The target is a response regulator from Pedobacter mucosus.

Target sequence: MKRILVLDDNEDILFVMQLLLEEEGYEVKCIYNPSEFMPLMLEFKPNLVILDIQLGTQDGRALCELLQHLEDTKEIPILMMSAKTNITVMGGYSCKAEELISKPFDIEQMARTIAYHLNK

Starting minibinder: MRRNLRGARVEIRRRRRGDLVRIVVRVRSARAREEMRIEFYATTERALAFAARAARLAAEHLVRKVQ

Here is the predicted structure of the unmutated complex.
């Protein structure tokens, strides 16, 4: 069973993601507090990570950059989410996220995108 | 659509956006002083089924917060 970790400070988005990804047959952890992220990377060992760019005063692209500098996590595919249509994935960060996904999202498209990156 | 579900007020709105439907589900509990707003796009068939399930589970979640 593939494991997915989702970080977004909007609990309503996390609710949608939890429901969708469980329906698709994944084991899912959804968190809203960035301080929980690195411990869960080590304990849960996700196969794919989904990060919101806007995490209150923090930027999820910094976490993406961190994961890509660590041997244990640099190969894990990362999908970024954003409510802003004009934001670029990189935005001055060196992270190489696989996709940038706009919110609100198409639930069928989200499921297809996740499956693609887990199986390529 | 508006209804009460497990002691929470549920409202579901939908609008066509090309081949997709934009769904907004609002679930309110006055007892918990909480509201959830679930928003997504989907095809018409998936949209209705997912919205109904999401509304039920959100209402259950808000009710459990009070109890």
């Amino acid at each position: 069973m593939k494991r997915i970790l989702v970080l977004d400070d909007n609990e309503d988005i996390l609710f949608v993601m939890q429901l969708l990804l469980e329906e698709e047959g994944y084991e899912v952890k959804c968190i809203y507090n960035p301080s929980e992220f690195m411990p869960l990377m080590l304990e849960f060992k996700p196969n794919l990570v989904i990060l919101d760019i806007q995490l209150g005063t923090q930027d999820g692209r910094a976490l993406c950059e961190l994961l890509q500098h660590l041997e244990d996590t640099k190969e894990i595919p990362i999908l970024m989410m954003s409510a802003k249509t004009n934001i670029t994935v990189m935005g001055g960060y060196s992270c190489k996220a696989e996709e940038l996904i706009s919110k609100p999202f198409d639930i069928e498209q989200m499921a297809r995108t996740i499956a693609y990156h887990l199986n390529k | 659509m508006r209804r009460n579900l497990r002691g929470a007020r549920v409202e579901i709105r939908r609008r066509r956006r090309g081949d997709l439907v934009r769904i907004v589900v609002r679930v309110r509990s006055a007892r918990a002083r909480e509201e959830m707003r679930i928003e997504f796009y989907a095809t018409t068939e998936r949209a209705l089924a997912f919205a109904a399930r999401a509304a039920r589970l959100a209402a259950e979640h808000l009710v459990r917060k009070v109890q």

Every structure and binding outcome here comes from computation rather than experiment.

Trial 1 swaps Y41->F and R53->V: a far worse binder, by prediction. The binder's Y41 lies on a strand that pairs backbone to backbone with target F105 and I107, and it rests against P104, F105 and D106. On the binder's helix, R53 touches target L19 and forms a salt bridge with E23. The variant has no reliable pose. Valine cannot make that bridge, but the missing tyrosine hydroxyl may also matter.

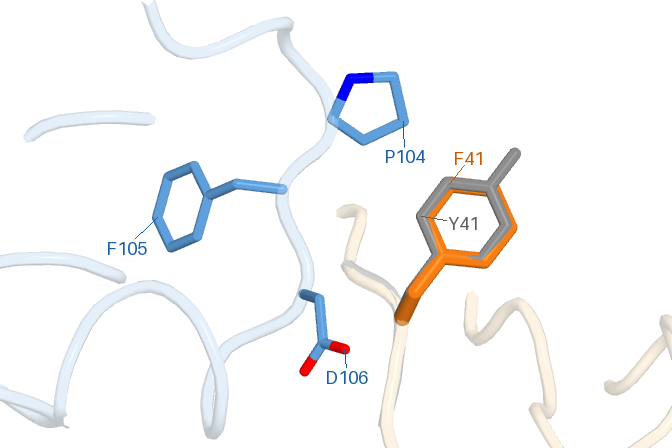
Y41->F overlaid on the earlier pose beside target P104, F105 and D106, with the old side chain gray, the new one orange and target residues blue. Each close-up shows one of several predicted models, with close polar atoms joined by dashes; only those that persist from model to model count as bonds in the text.

Trial 2 tests T43->S and V66->A, and predicted binding goes up. Binder position 43, in the loop after the pairing strand, hydrogen-bonds to target E108. Serine preserves that bonding while shedding threonine's methyl group and its packing against E108. Helix position 66 has no lasting target contact before or after. The contacts do not explain the gain, and both swaps enter the working design.

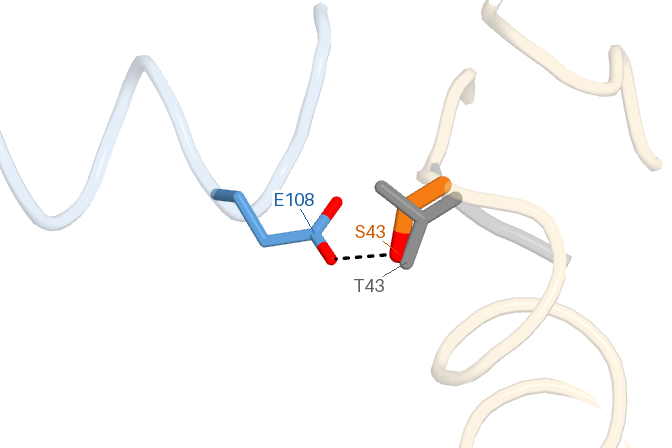
T43->S beside target E108.

In trial 3, with I38->L and H61->R in place, the binder is predicted to bind better. On the strand, isoleucine touches target F15 and V16, while leucine, branching farther from the backbone, also reaches D12. On the helix, arginine lies against target F15 as histidine did. Leucine's shape may fit this patch better, though neither swap is tested alone. Both are carried forward.

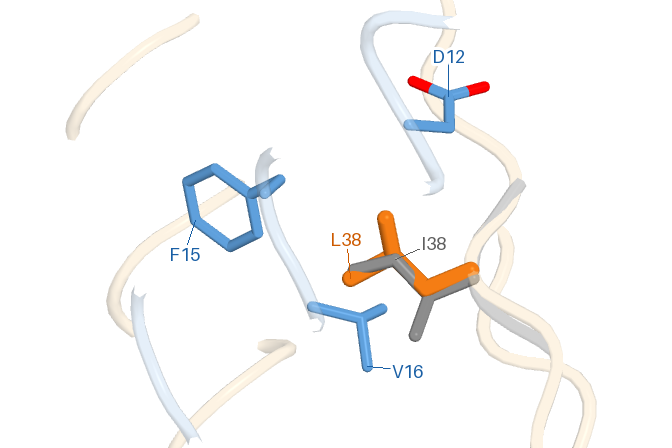
I38->L with target D12, F15 and V16.

What trial 4's L38->E and F50->H do to predicted binding, relative to the working design, is reduce it sharply. No dependable pose emerges. The binder's helix residue F50 had spanned target V16, L19, L20, E23 and I107, a mostly nonpolar surface that probably suits the smaller, polar histidine less well. Glutamate at 38 would bring a charge onto target F15 and V16, close to the like-charged D12.

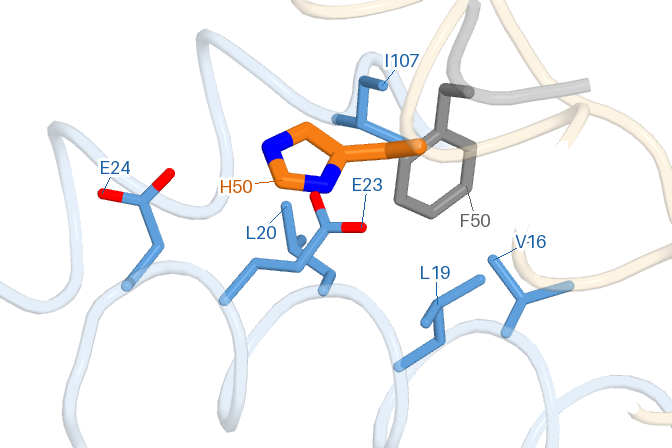
F50->H overlaid on the earlier pose, with target V16, L19, L20, E23, E24 and I107.

In trial 5, L38->R with S43->A pushes predicted binding steeply downward. The model cannot place this variant with confidence. Arginine might complement target D12, but it replaces a leucine that also covers the greasy F15 and V16. Alanine removes the hydroxyl available to bond with target E108. Either change could be responsible.

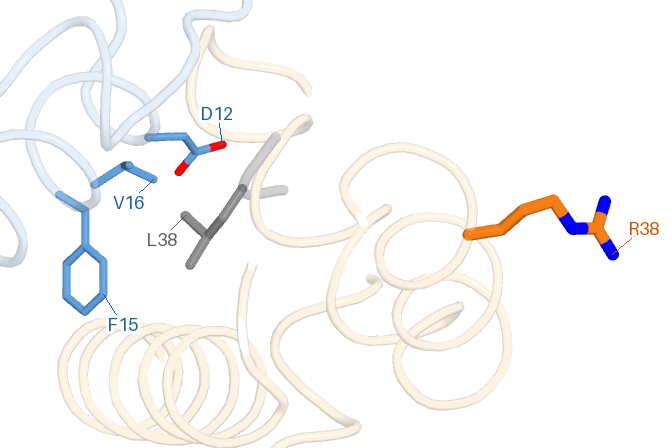
L38->R overlaid on the earlier pose near target D12, F15 and V16.

Trial 6 swaps R37->D and A42->T: a worse binder in the model. Strand position 37 keeps its hydrogen bond to target D12, which uses the binder's backbone. T42 retains alanine's contact with target I107 and adds a hydrogen bond to E108, and binder R46 trades packing on E108 for a salt bridge. However, binder L20 leaves target D106 and binder F50 leaves V16. The new polar contacts may not repay that lost packing, or aspartate may be unwelcome near the acidic D12.

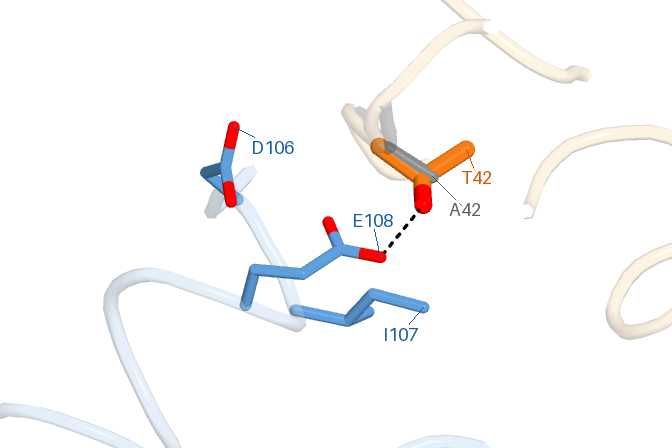
A42->T alongside target D106, I107 and E108.

Trial 7 tests L38->F and L57->F, and predicted binding goes down. On the helix, F57 adds target L19 to leucine's contact with F15. On the strand, F38 holds only V16, giving up D12 and F15. Farther away, binder T44 engages target E108, while binder L20 loses D106, A42 loses I107 and R46 loses its bridge to E23. The larger rings seem to reseat the binder at a net cost.

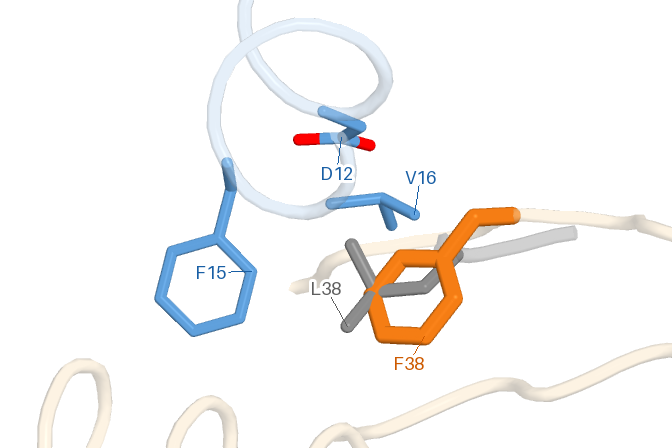
L38->F with target D12, F15 and V16.

In trial 8, with R37->H and F50->S in place, the binder is expected to bind far worse. H37 preserves the backbone bond to target D12. S50 hydrogen-bonds to target E23 but abandons the ring's packing on V16, L19, L20 and I107, and binder L38 also slips off D12 and F15. The likeliest reading is that a small polar side chain cannot substitute for broad hydrophobic coverage.

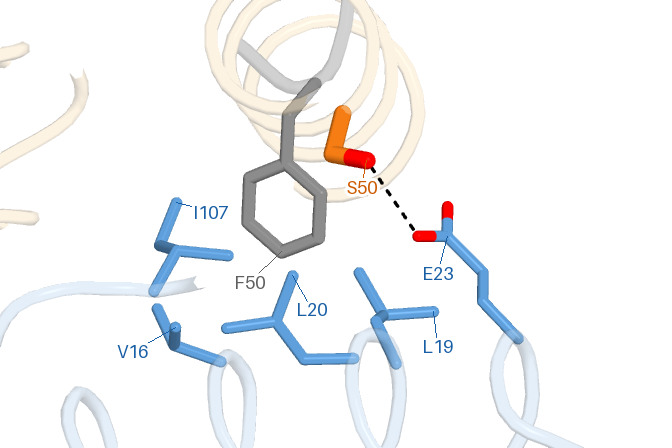
F50->S facing target V16, L19, L20, E23 and I107.

What trial 9's A42->R and R61->M do to modelled binding is cut it severely. M61 still rests on target F15. R42, however, gives up alanine's contact with target I107 and only grazes D106. The binder's adjoining loop forms new backbone bonds to the target, while its R46 loses I107 and its F50 loses packing on E23. A long, charged side chain probably fits poorly where alanine sat.

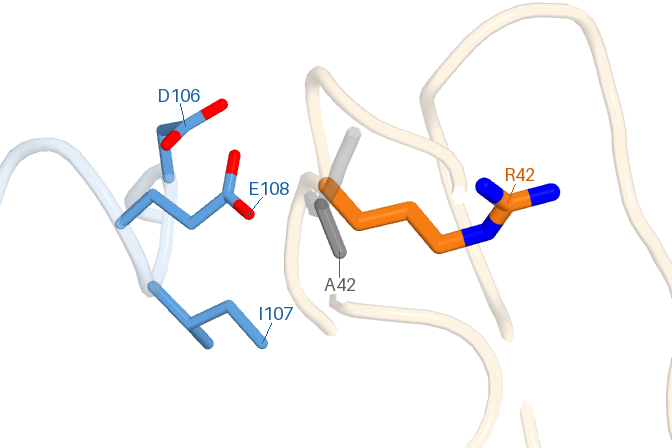
A42->R near target D106, I107 and E108.

In trial 10, A58->G with R61->K leaves predicted binding about where it was. Both helix positions face target F15. Lysine maintains arginine's contact, plausibly through its similarly long carbon chain, whereas glycine has no methyl group and scarcely reaches the ring. This edge of the interface seems to tolerate modest changes. The working design keeps A58 and R61.

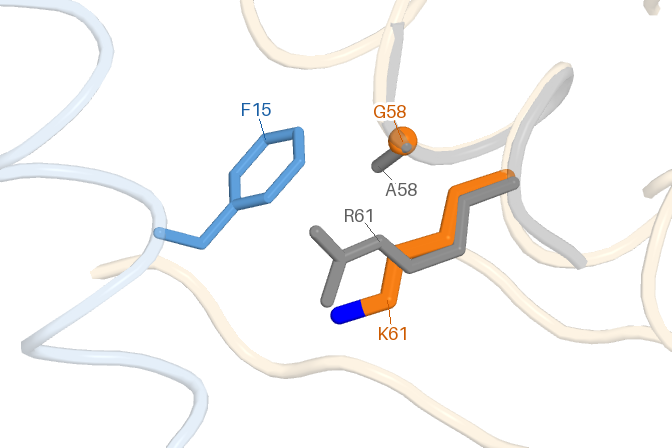
R61->K and A58->G beside target F15.

Trial 11 swaps R22->M and L38->W: a much poorer predicted binder. Position 22, on another binder strand, only brushes target P104 with either side chain. W38 touches target F15 and V16 but loses D12. As in trial 7, binder L20, A42 and R46 lose their links to target D106, I107 and E23, respectively. The recurrence suggests that a bulky ring at 38 disturbs the fit well beyond its own neighbors.

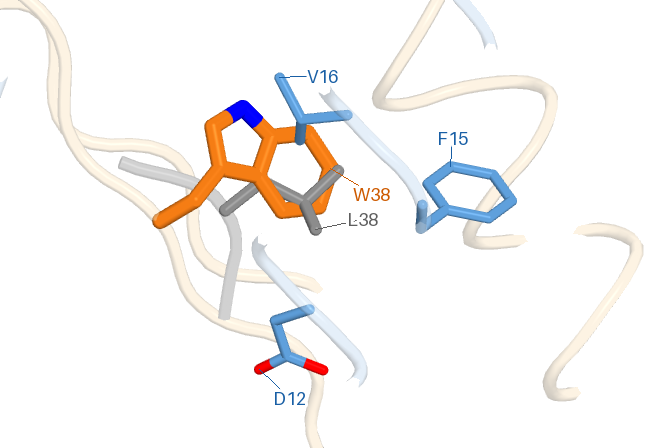
L38->W with target D12, F15 and V16.

Trial 12 tests F40->Y and L57->E, and predicted binding falls a long way. The variant finds no trustworthy pose. The binder's strand residue F40 had rested on target V16 and I107, and its L57 on F15. Tyrosine adds a hydroxyl while keeping the ring, whereas glutamate puts a negative charge against an aromatic side chain. Chemistry makes glutamate the stronger suspect, though this pair alone cannot settle it.

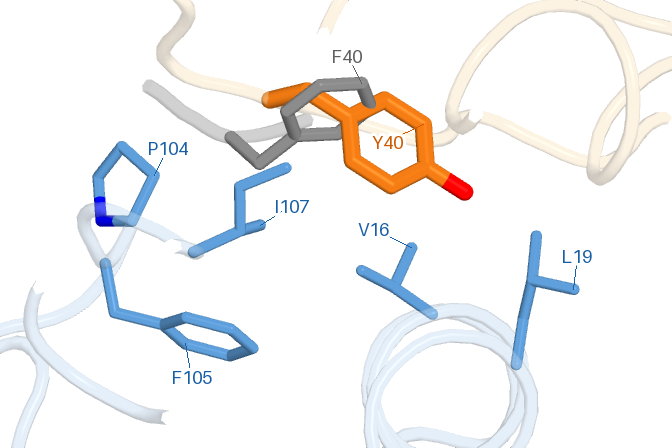
F40->Y overlaid on the earlier pose, with target V16, L19, P104, F105 and I107.

In trial 13, with L20->Y and A58->R in place, the binder is predicted to bind much worse. Its strand position 20 moves from target D106 to P104. R58 stays against target F15 and gains a salt bridge to D12, but binder M36 and L38 both come off F15, and A42 comes off I107. The larger side chains may crowd out hydrophobic contacts worth more than the new charge pair.

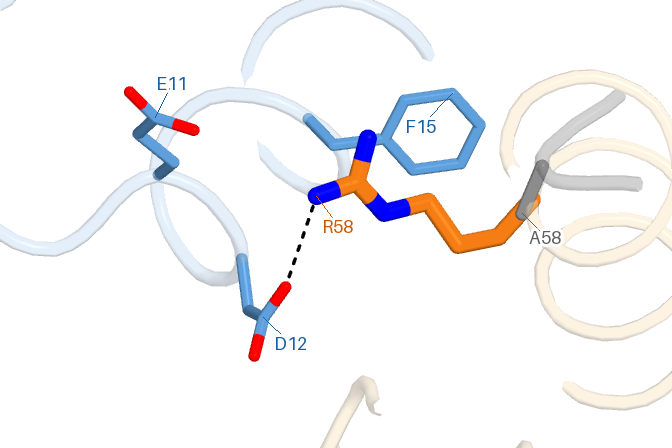
A58->R near target E11, D12 and F15.

What trial 14's F40->Y and R46->K do to predicted binding is essentially nothing. Y40 keeps target I107 but loses V16. On the helix, R46 had formed salt bridges with target E23 and E24 and touched I107 and E108, of which K46 retains only E108. Those bridges thus appear dispensable here, and the tolerance of tyrosine points further toward L57->E as the problem in trial 12. Neither swap is kept.

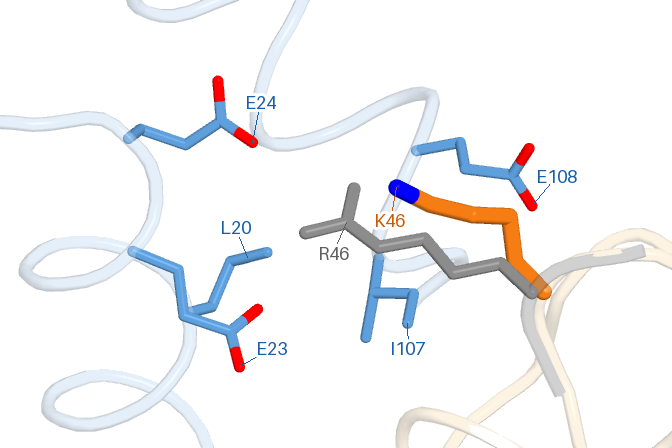
R46->K with target L20, E23, E24, I107 and E108.

In trial 15, R46->K with A54->W drives predicted binding far downward. K46 again touches only target E108. On the helix, A54 had just skimmed target F15 and L19, while tryptophan presses against both and V16. Yet binder L38 loses D12 and F15, and F50 loses E23. Since lysine was tolerated in trial 14, tryptophan is the probable cause, wedging into space that its neighbors need.

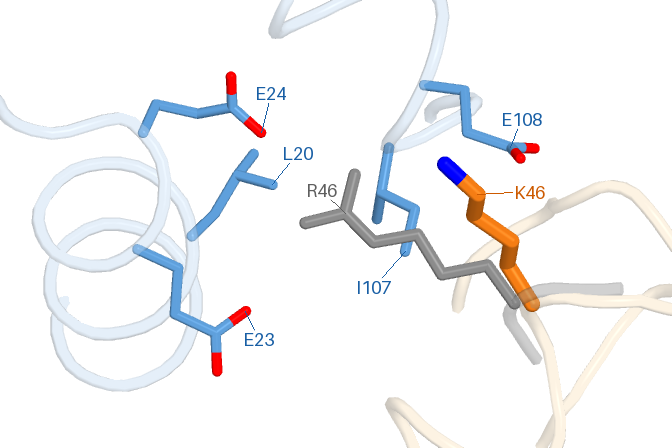
R46->K beside target L20, E23, E24, I107 and E108.

Trial 16 swaps F50->Q and R53->S: a far weaker binder, as modelled. Q50 touches and hydrogen-bonds to target E23 but leaves the nonpolar patch that phenylalanine covered. S53 makes no stable contact, forfeiting target L19 and the bridge to E23. Even binder R37's backbone bond to D12 disappears. As in trial 8, a polar contact at 50 seems a poor exchange for the ring, although the loss of arginine may contribute.

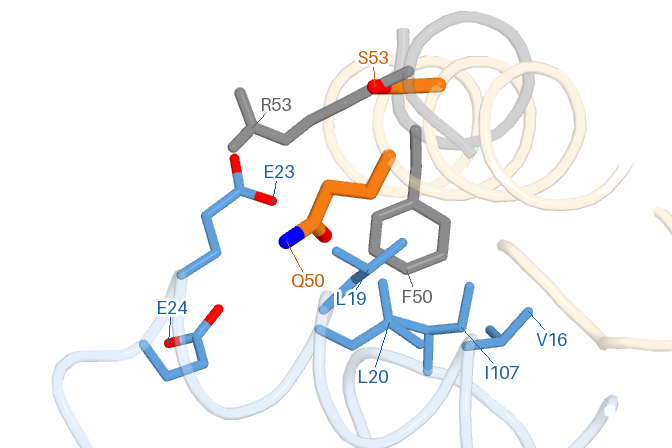
F50->Q and R53->S facing target V16, L19, L20, E23, E24 and I107.

Trial 17 tests L38->F and S43->F, and predicted binding drops heavily. F38 again keeps only target V16, accompanied by the distant losses seen in trial 7. F43 lies against target D106 and no longer hydrogen-bonds to E108, although binder T44 picks up that residue. The fall is greater than in trial 7, which may reflect the lost serine bonding, but the partner swaps differ.

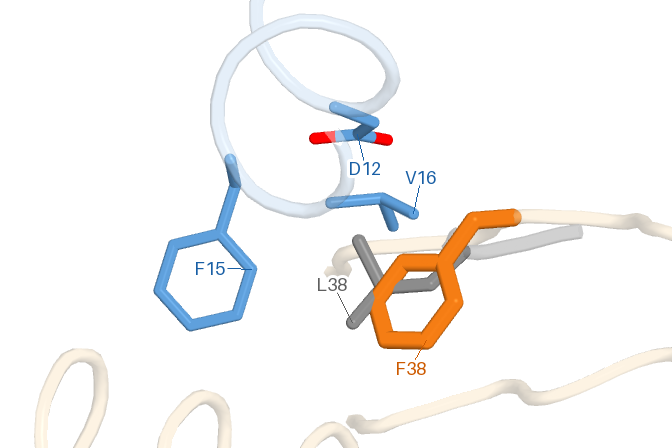
L38->F beside target D12, F15 and V16.

In trial 18, with R46->L and R53->I in place, the binder is expected to bind far worse. No credible pose is found. The swaps remove the helix's salt bridges to target E23 and E24 and set nonpolar side chains opposite those acids. Trial 14 coped without R46's bridges but kept both R53 and a positive charge at 46, so this acidic edge may need some basic partner.

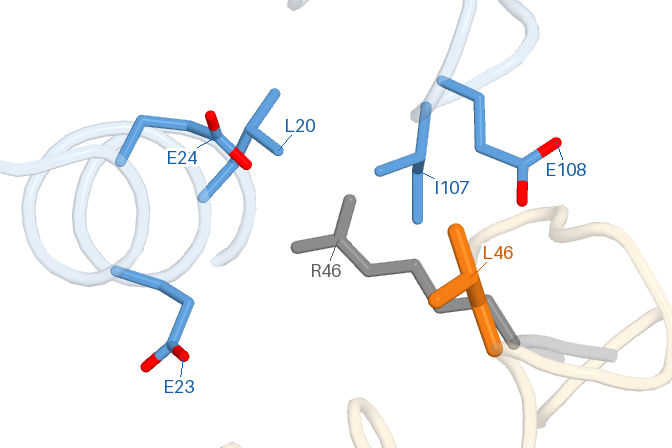
R46->L overlaid on the earlier pose, with target L20, E23, E24, I107 and E108.

The best design overall is the one from trial 3, carrying I38->L, T43->S, H61->R and V66->A. It has a confidently modelled interface and is predicted to bind far better than the start.

Final sequence: MRRNLRGARVEIRRRRRGDLVRIVVRVRSARAREEMRLEFYASTERALAFAARAARLAAERLVRKAQ

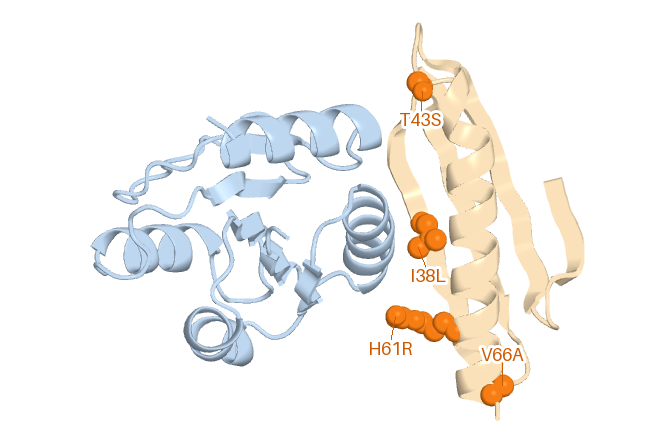
The whole final complex, with the target pale blue, the binder pale orange and side chains that differ from the start as orange spheres.

The predictions favor a binder that covers the target's hydrophobic patch of F15, V16, L19, L20 and I107 with well-fitted side chains. On the binder, that means leucine at 38, an aromatic ring at 40, phenylalanine at 50 and leucine at 57. Small residues at 42, 54 and 58 appear to leave room for this packing, while arginine or lysine at 61 can lie against target F15.

Around that core, the favored binder pairs its backbone with target F105 and I107 through Y41 and with D12 through position 37. It offers target E108 a small hydroxyl side chain at 43, and it faces the acidic E23 and E24 with arginine at 53 and arginine or lysine at 46.

Since the swaps came in pairs, these preferences remain inferences. The predictions argue against charge or large rings at 38, polar replacements at 50, an acid at 57, bulk at 42, 43, 54 or 58, and stripping the positive charges from 46 and 53. A new hydrogen bond or salt bridge does not appear worth having when it displaces hydrophobic packing.